The starting design was a 119-residue nanobody modeled against a ParB-like nuclease domain protein, which it met with all three CDR loops and part of its framework.

Target sequence: MSFPPVLPNAKGAPVLWDPRQLISSFEDGNEHGWHEELQFLWFDDRERTMKLLDEVGNVGRIMEPVTVGHDRRVWDGHHRIAVALALSLPVPVVFAEEQEPSE

Starting binder: EVQLVESGGGLVQAGGSLRLSCAASGFTFNGIKTYWYRQAPGKQRVVVASIYDDGSARYSNSVKGRFTISRDNAKNTVYLQMNSLKPEDTAVYYCARIEKVEGRIIVNWGQGTQVTVSS

Structure prediction before any mutation:
């Protein structure tokens, strides 16, 4: 089984991913592991996660892309992934443009 | 363009404290999140802590309870207060800031600051 392309998204166009494939392909950027991270989102950060669940449920899709780094970690979008898993919705994903520090 | 400058690193004895700063200079747009990473000699970079622009913070299990990440919006600076330092905290510490700029997601990295904790 092949994953969708993980090419740099230099033009900013998001690519839709199955959220189960996403969490199997990329590490959680907070480095807790997806099991622990998802428990945190649904229990410790419940209000934010439940609010997003309601909003996405009303719209029927996830609008804001999840951000992935070239280190194969999710940098932002953990709540969106949690909700996408719960609702069986695809997740738009972009690679961040990384800039080296100036000298 | 945004430039990030880390400061506050140095040599400290075990049990001591340091406060790292990540100051953003230049024009900033819609910031989303700032990470502190560290890289020990011969090891992969790992997350230490992160803070969303709304102030919501997360910590790796190895630093939870000892480190505090915070932000000062007026100074456009993110801090990492490191208490109860251990020799295993020795690493180069980097900040990385995620911004949305003209429809693009941009991550800016700092150059790093060395933290050395002697036993």
């Amino acid at each position: 089984m092949s994953f969708p392309p993980v090419l740099p998204n230099a033009k900013g166009a998001p690519v839709l991913w199955d959220p189960r494939q996403l969490i199997s392909s990329f590490e959680d950027g907070n480095e807790h592991g997806w099991h622990e991270e998802l428990q945190f989102l649904w229990f410790d950060d419940r209000e934010r996660t439940m609010k997003l669940l309601d909003e996405v449920g009303n719209v029927g899709r996830i609008m804001e892309p999840v951000t992935v780094g070239h280190d194969r970690r999710v940098w932002d979008g953990h709540h969106r992934i949690a909700v996408a898993l719960a609702l069986s919705l695809p997740v738009p994903v972009v690679f961040a443009e990384e800039q080296e520090p100036s000298e | 363009e945004v430039q990030l400058v880390e400061s506050g690193g140095g040599l400290v004895q075990a049990g001591g404290s340091l406060r790292l700063s990540c100051a953003a200079s230049g024009f900033t747009f819609n910031g989303i999140k700032t990470y502190w990473y560290r890289q020990a000699p011969g090891k992969q970079r790992v997350v230490v802590a992160s803070i969303y622009d709304d102030g919501s913070a997360r910590y790796s299990n190895s630093v939870k309870g000892r480190f505090t990440i915070s932000r000062d919006n007026a100074k456009n600076t993110v801090y990492l207060q490191m208490n109860s330092l251990k020799p295993e905290d020795t690493a180069v510490y980097y900040c990385a800031r995620i911004e949305k700029v003209e429809g693009r997601i941009i991550v800016n990295w700092g150059q790093g600051t060395q933290v050395t904790v002697s036993s």

The target's Trp75 sat at the center of the interface, surrounded by binder residues Tyr35, Tyr37, Ala96, Ile98, Val107 and Trp109 (numbered sequentially, not by an antibody scheme). CDR3 paired its backbone with that of target Glu97 and Gln99, while the binder's Arg58, Lys100 and Arg104 formed salt bridges to target glutamates. Every structure and binding outcome described here was computed, not measured.

## Design 1: Arg58Tyr

When Arg58Tyr went into the binder, predicted affinity fell sharply. This CDR2 arginine had formed a salt bridge with target Glu37, hydrogen-bonded to His32 and rested against Asn30 and Phe40. The tyrosine variant could not be placed reliably, which suggested that a neutral ring was no substitute for a long, positive side chain.

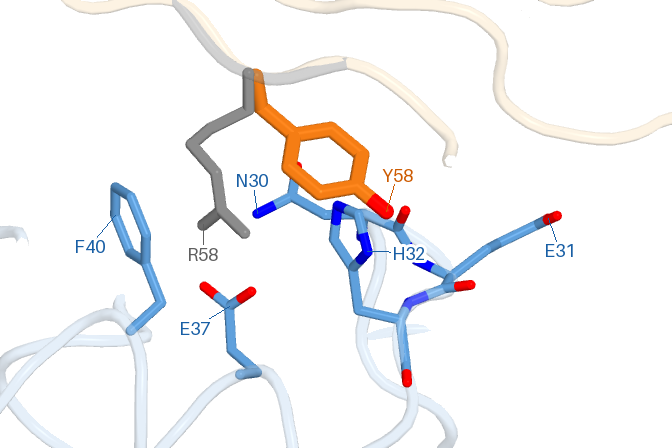
Arg58Tyr laid onto the earlier pose near target Asn30, His32, Glu37 and Phe40, with the old side chain gray, the new one orange and target residues blue. Here and below, any dashes link polar atoms that lie close in one sampled model; the text goes by what most predictions agree on, which may be fewer bonds.

## Design 2: Ile105Ala

Carrying Ile105Ala, the binder improved on the start in predicted binding and became the template for further mutations. This CDR3 position lost touch with target Ala96 but kept its packing on Thr67 and its backbone bond to Glu97. Among other shifts, binder Ile32 reached target Asp76, and binder Lys100 bonded to the backbone of target Pro65. A smaller side chain may have let the loop settle more comfortably.

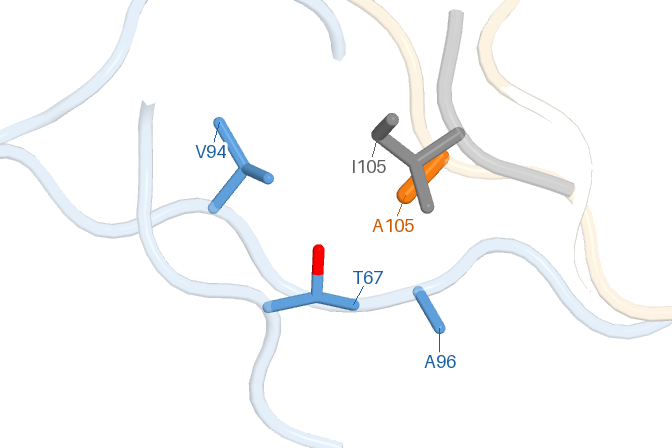
Ile105Ala beside target Thr67, Val94 and Ala96.

## Design 3: Ile32Tyr

The mutation modeled here was Ile32Tyr, and it appeared to impair binding. In CDR1, isoleucine had leaned on target Asp76, whereas tyrosine found no lasting partner. Binder Tyr52 also lost its hydrogen bond to Asp76, so the larger ring may have disturbed its surroundings.

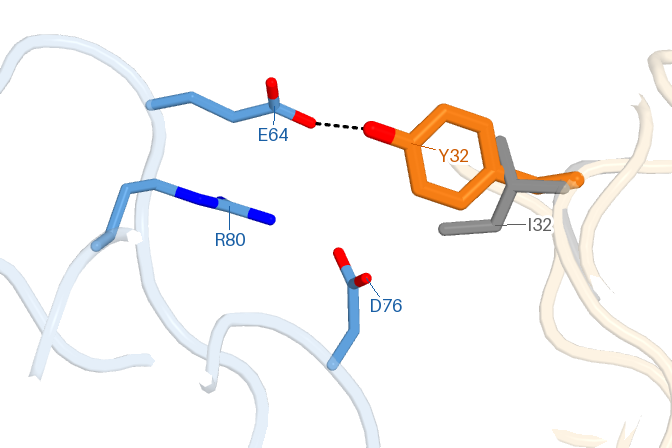
Ile32Tyr near target Glu64, Asp76 and Arg80.

## Design 4: Arg58Leu

Putting Arg58Leu into the template sent predicted affinity far down, and no dependable bound arrangement emerged. Leucine could in principle pack against target Phe40, but like tyrosine it could not replace the salt bridge to Glu37. Both results pointed toward a need for arginine's charge and reach.

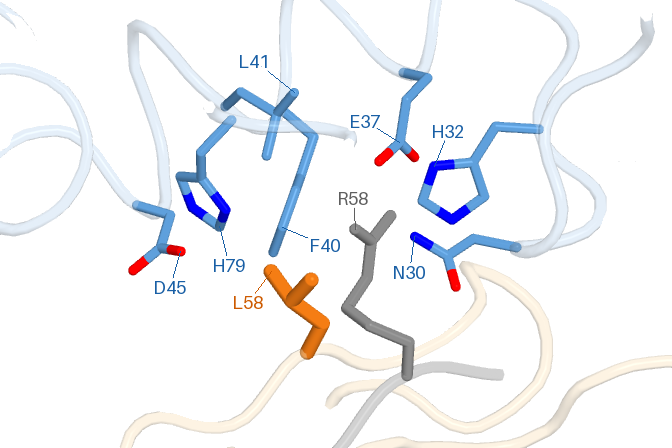
Arg58Leu with target Asn30, His32, Glu37 and Phe40.

## Design 5: Asn108His

With Asn108His, predicted binding was about the same as the template's, and the mutation was not kept. The CDR3 asparagine had only grazed target Gln99, and histidine lay against it more fully. Contacts lost elsewhere, with target Asp76 and Pro65, may have offset that gain.

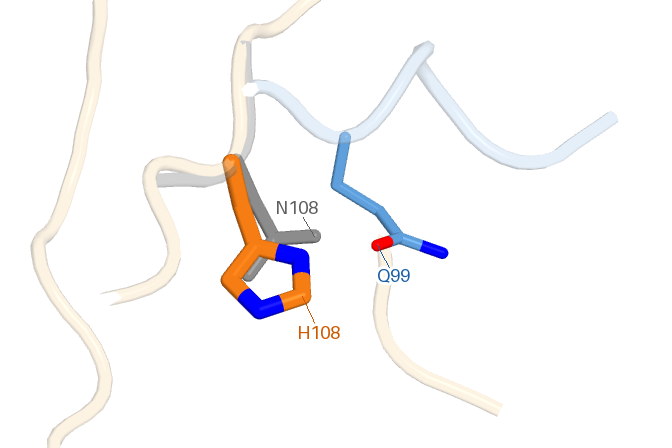
Asn108His next to target Gln99.

## Design 6: Ile98Lys

Modeled next was Ile98Lys, which appeared to impair binding severely. The CDR3 isoleucine had pressed against target Trp75, and with lysine the binder had no convincing position. Burying a charge in the nonpolar cluster around that ring was probably too costly.

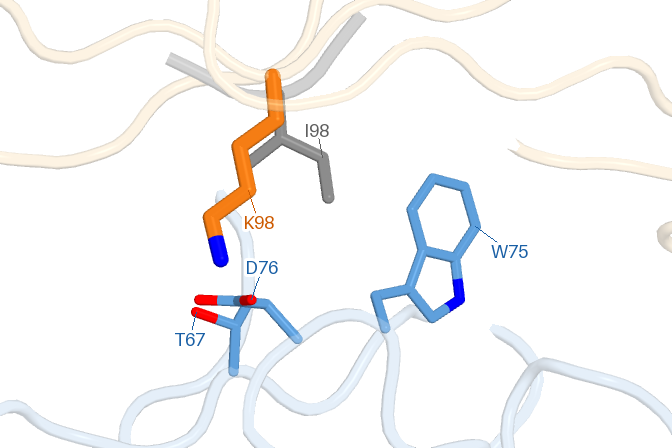
Ile98Lys laid onto the earlier pose, with target Thr67, Trp75 and Asp76.

## Design 7: Ile106Arg

When Ile106Arg was introduced, predicted affinity fell. The CDR3 isoleucine had packed against target Gln99, but arginine only brushed Ala96, Glu97 and Gln99. It formed no salt bridge with the nearby glutamate, so it seemed to give up packing for little return.

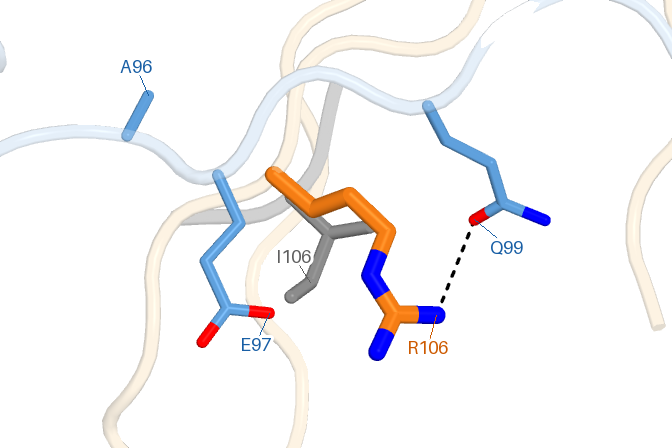
Ile106Arg alongside target Ala96, Glu97 and Gln99.

## Design 8: Ile106Lys

Carrying Ile106Lys, the binder fell far behind the template in predicted binding. Its placement was too uncertain to show what replaced the contact with target Gln99. Together with the arginine result, this suggested that a branched, nonpolar side chain suited the position better than a flexible, charged one.

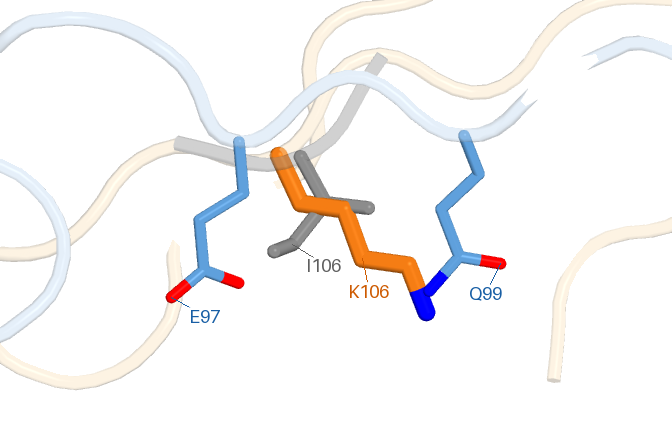
Ile106Lys with target Glu97 and Gln99.

## Design 9: Lys33Leu

This model tested Lys33Leu, which appeared to enhance binding greatly. The CDR1 lysine had hydrogen-bonded to the backbone of target Trp75, while leucine packed against Asp76. Binder Val47, Ser50 and Val107 gained contacts with target Arg73, Asn30 and Glu98, respectively, although binder Tyr37 and Ala96 stopped packing on Trp75. Perhaps lysine's hydrogen bond had never repaid the cost of stripping water from its charge. The template now carried both Ile105Ala and Lys33Leu.

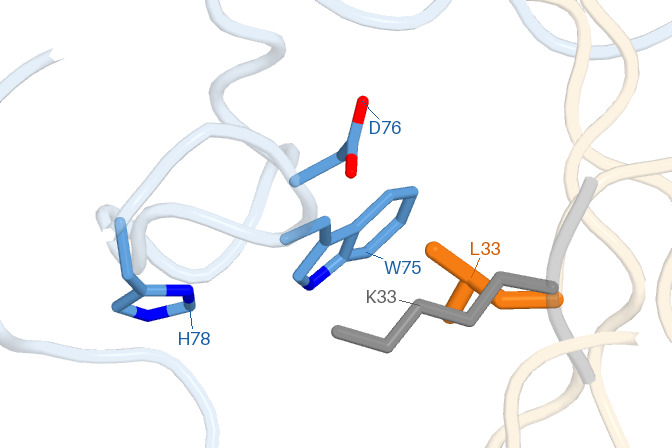
Lys33Leu beside target Trp75, Asp76 and His78.

## Design 10: Tyr35Asn

Adding Tyr35Asn to the new template lowered predicted affinity steeply. The CDR1 tyrosine had both packed against target Trp75 and hydrogen-bonded to its backbone. Asparagine was probably too short to do both jobs, and the variant yielded no trustworthy complex.

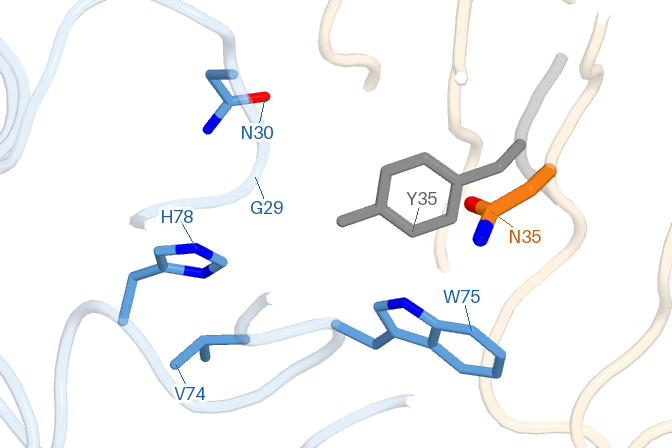
Tyr35Asn among target Gly29, Asn30, Val74, Trp75 and His78.

## Design 11: Val107Leu

With Val107Leu, the binder was predicted to bind far worse than the template. Leucine kept this CDR3 position's packing on target Trp75 and Glu98 and its backbone bonds to Glu97 and Gln99, so its own contacts did not explain the drop. Binder Tyr37 did lose its hydrogen bond to Trp75, hinting that the extra bulk rearranged the cluster.

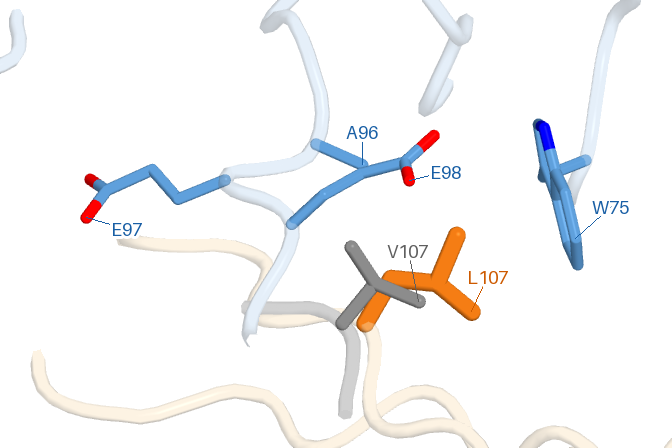
Val107Leu with target Trp75, Ala96, Glu97 and Glu98.

## Design 12: Arg104Gln

The change modeled here, Arg104Gln, appeared to weaken binding greatly. The CDR3 arginine had formed a salt bridge with target Glu97, whereas neutral glutamine lay against target Gly12. That contact was presumably poor compensation for the charge pair.

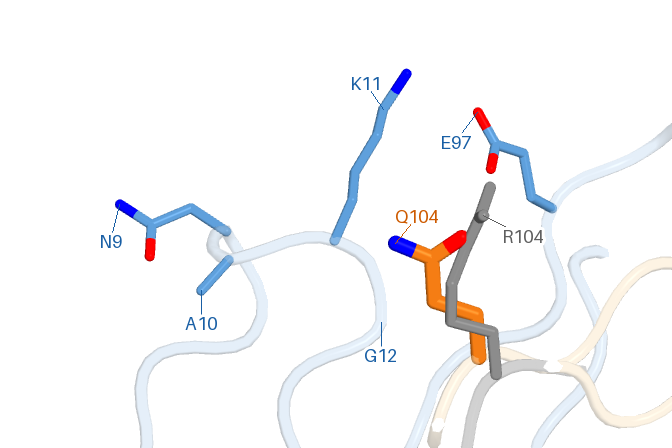
Arg104Gln near target Lys11, Gly12 and Glu97.

## Design 13: Lys100His

When Lys100His went in, predicted affinity dropped a long way. From CDR3, lysine had bridged target Glu64 and Asp76 and bonded to the backbone of Pro65. Histidine made just a hydrogen bond to target Thr67. The salt bridges seemed to be worth more than any relief from repulsion by the target's nearby Arg80.

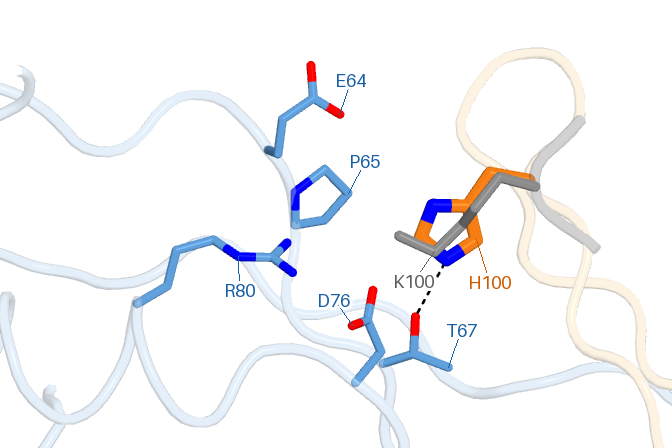
Lys100His among target Glu64, Pro65, Thr67, Asp76 and Arg80.

## Design 14: Ala105Asn

Carrying Ala105Asn, the binder was much poorer than the template in predicted binding. Asparagine kept alanine's contacts and even added a hydrogen bond to target Thr67, but packing on target Asp71, Arg73 and Asp76 slipped elsewhere. Since alanine had also beaten isoleucine, small size seemed to matter more here than an extra bond.

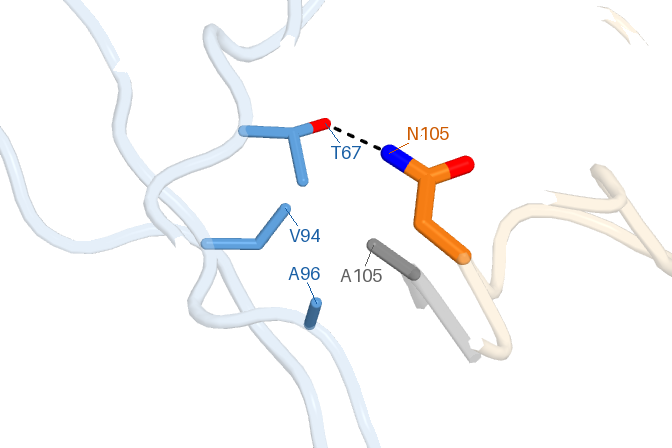
Ala105Asn beside target Thr67, Val94 and Ala96.

## Design 15: Tyr52Lys

Modeled in this case was Tyr52Lys, and it appeared to reduce binding. The CDR2 tyrosine had offered target Asp76 both packing and a hydrogen bond. Lysine made a salt bridge instead, while binder Ile32 and Leu33 lost touch with Asp76. A snug fit around this aspartate may have counted for more than another charge.

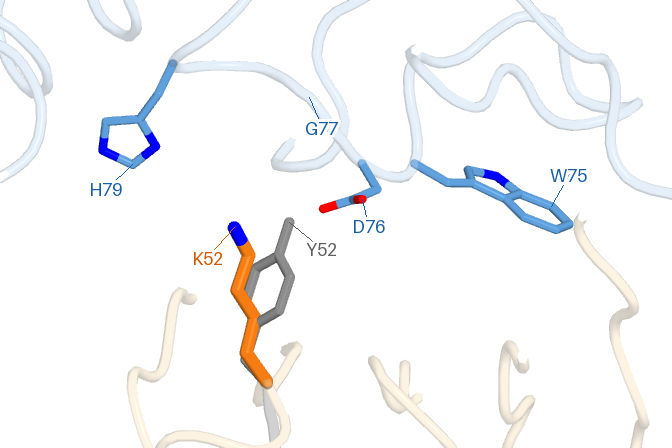
Tyr52Lys near target Trp75, Asp76, Gly77 and His79.

## Design 16: Ser50Thr

Introducing Ser50Thr cut predicted affinity sharply. Both side chains hydrogen-bonded from CDR2 to target Asn30, so that contact gave no explanation. Binder Ile32 and Tyr52 came away from target Asp76, however, possibly because the added methyl group crowded the interface.

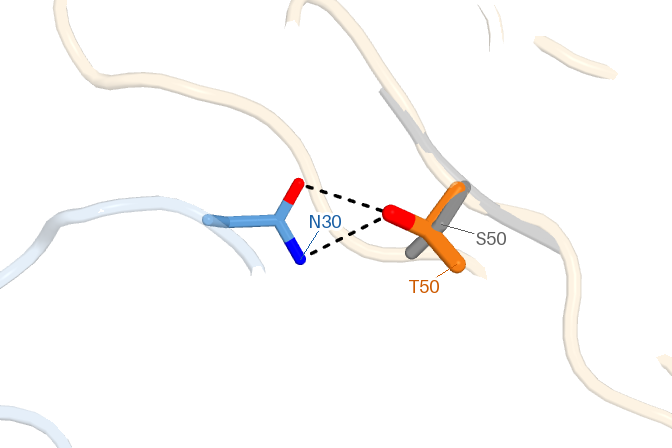
Ser50Thr next to target Asn30.

## Design 17: Asn108Tyr

With Asn108Tyr, predicted binding was essentially unchanged, and the template stayed as it was. Tyrosine kept the packing on target Gln99 but gave up the hydrogen bond that asparagine made in this template. As with histidine, the position seemed tolerant of a ring.

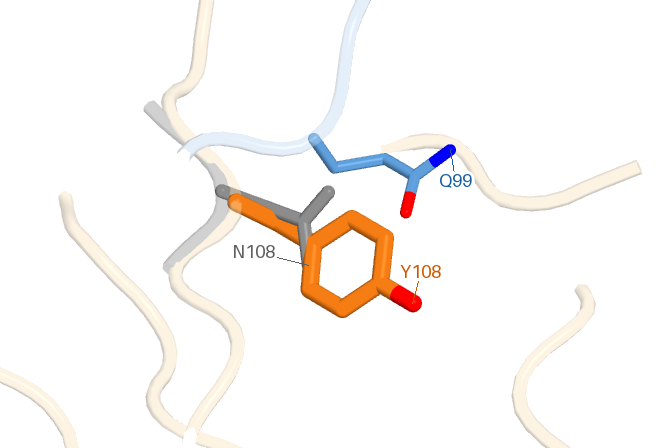
Asn108Tyr alongside target Gln99.

## Design 18: Arg104Glu

Here the modeled mutation was Arg104Glu, which appeared to damage binding badly and left the binder without a reliable placement. Reversing the charge removed the salt bridge to target Glu97 and probably replaced it with repulsion. This agreed with the glutamine result in favoring a positive side chain.

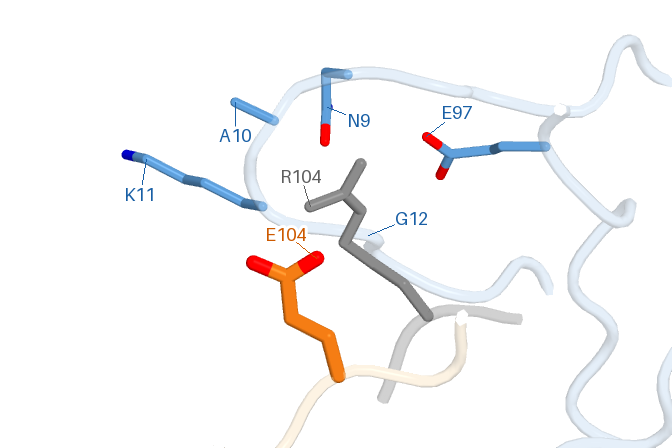
Arg104Glu laid onto the earlier pose, near target Lys11, Gly12 and Glu97.

## The overall picture

The best design combined Lys33Leu and Ile105Ala. It was predicted to bind far better than the start, and its interface was modeled with confidence.

Final binder: EVQLVESGGGLVQAGGSLRLSCAASGFTFNGILTYWYRQAPGKQRVVVASIYDDGSARYSNSVKGRFTISRDNAKNTVYLQMNSLKPEDTAVYYCARIEKVEGRAIVNWGQGTQVTVSS

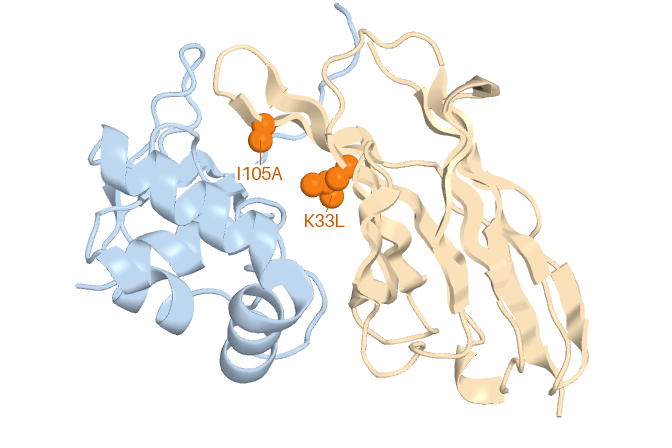
The final complex, with the target pale blue, the binder pale orange and the changed side chains, Leu33 and Ala105, as orange spheres.

The predictions favored a close, uncharged fit around target Trp75 and Asp76. Binder Tyr35, Ile98, Val107 and Trp109 enclosed the tryptophan, while Ile32, Leu33 and Tyr52 covered the aspartate. Lysine was the poorer choice at binder positions 33, 52 and 98, as was either lysine or arginine in place of Ile106.

Positive charge was favored at specific sites: binder Arg58 facing target Glu37, Lys100 facing Glu64 and Asp76, and Arg104 facing Glu97. Along the CDR3 stretch that paired with the target's backbone, position 105 did best with a small alanine, while 108 tolerated change. The models argued against removing those charges, shortening Tyr35, or adding bulk at binder Ile32, Ser50 or Val107. At the last two, even one extra carbon carried a large predicted cost.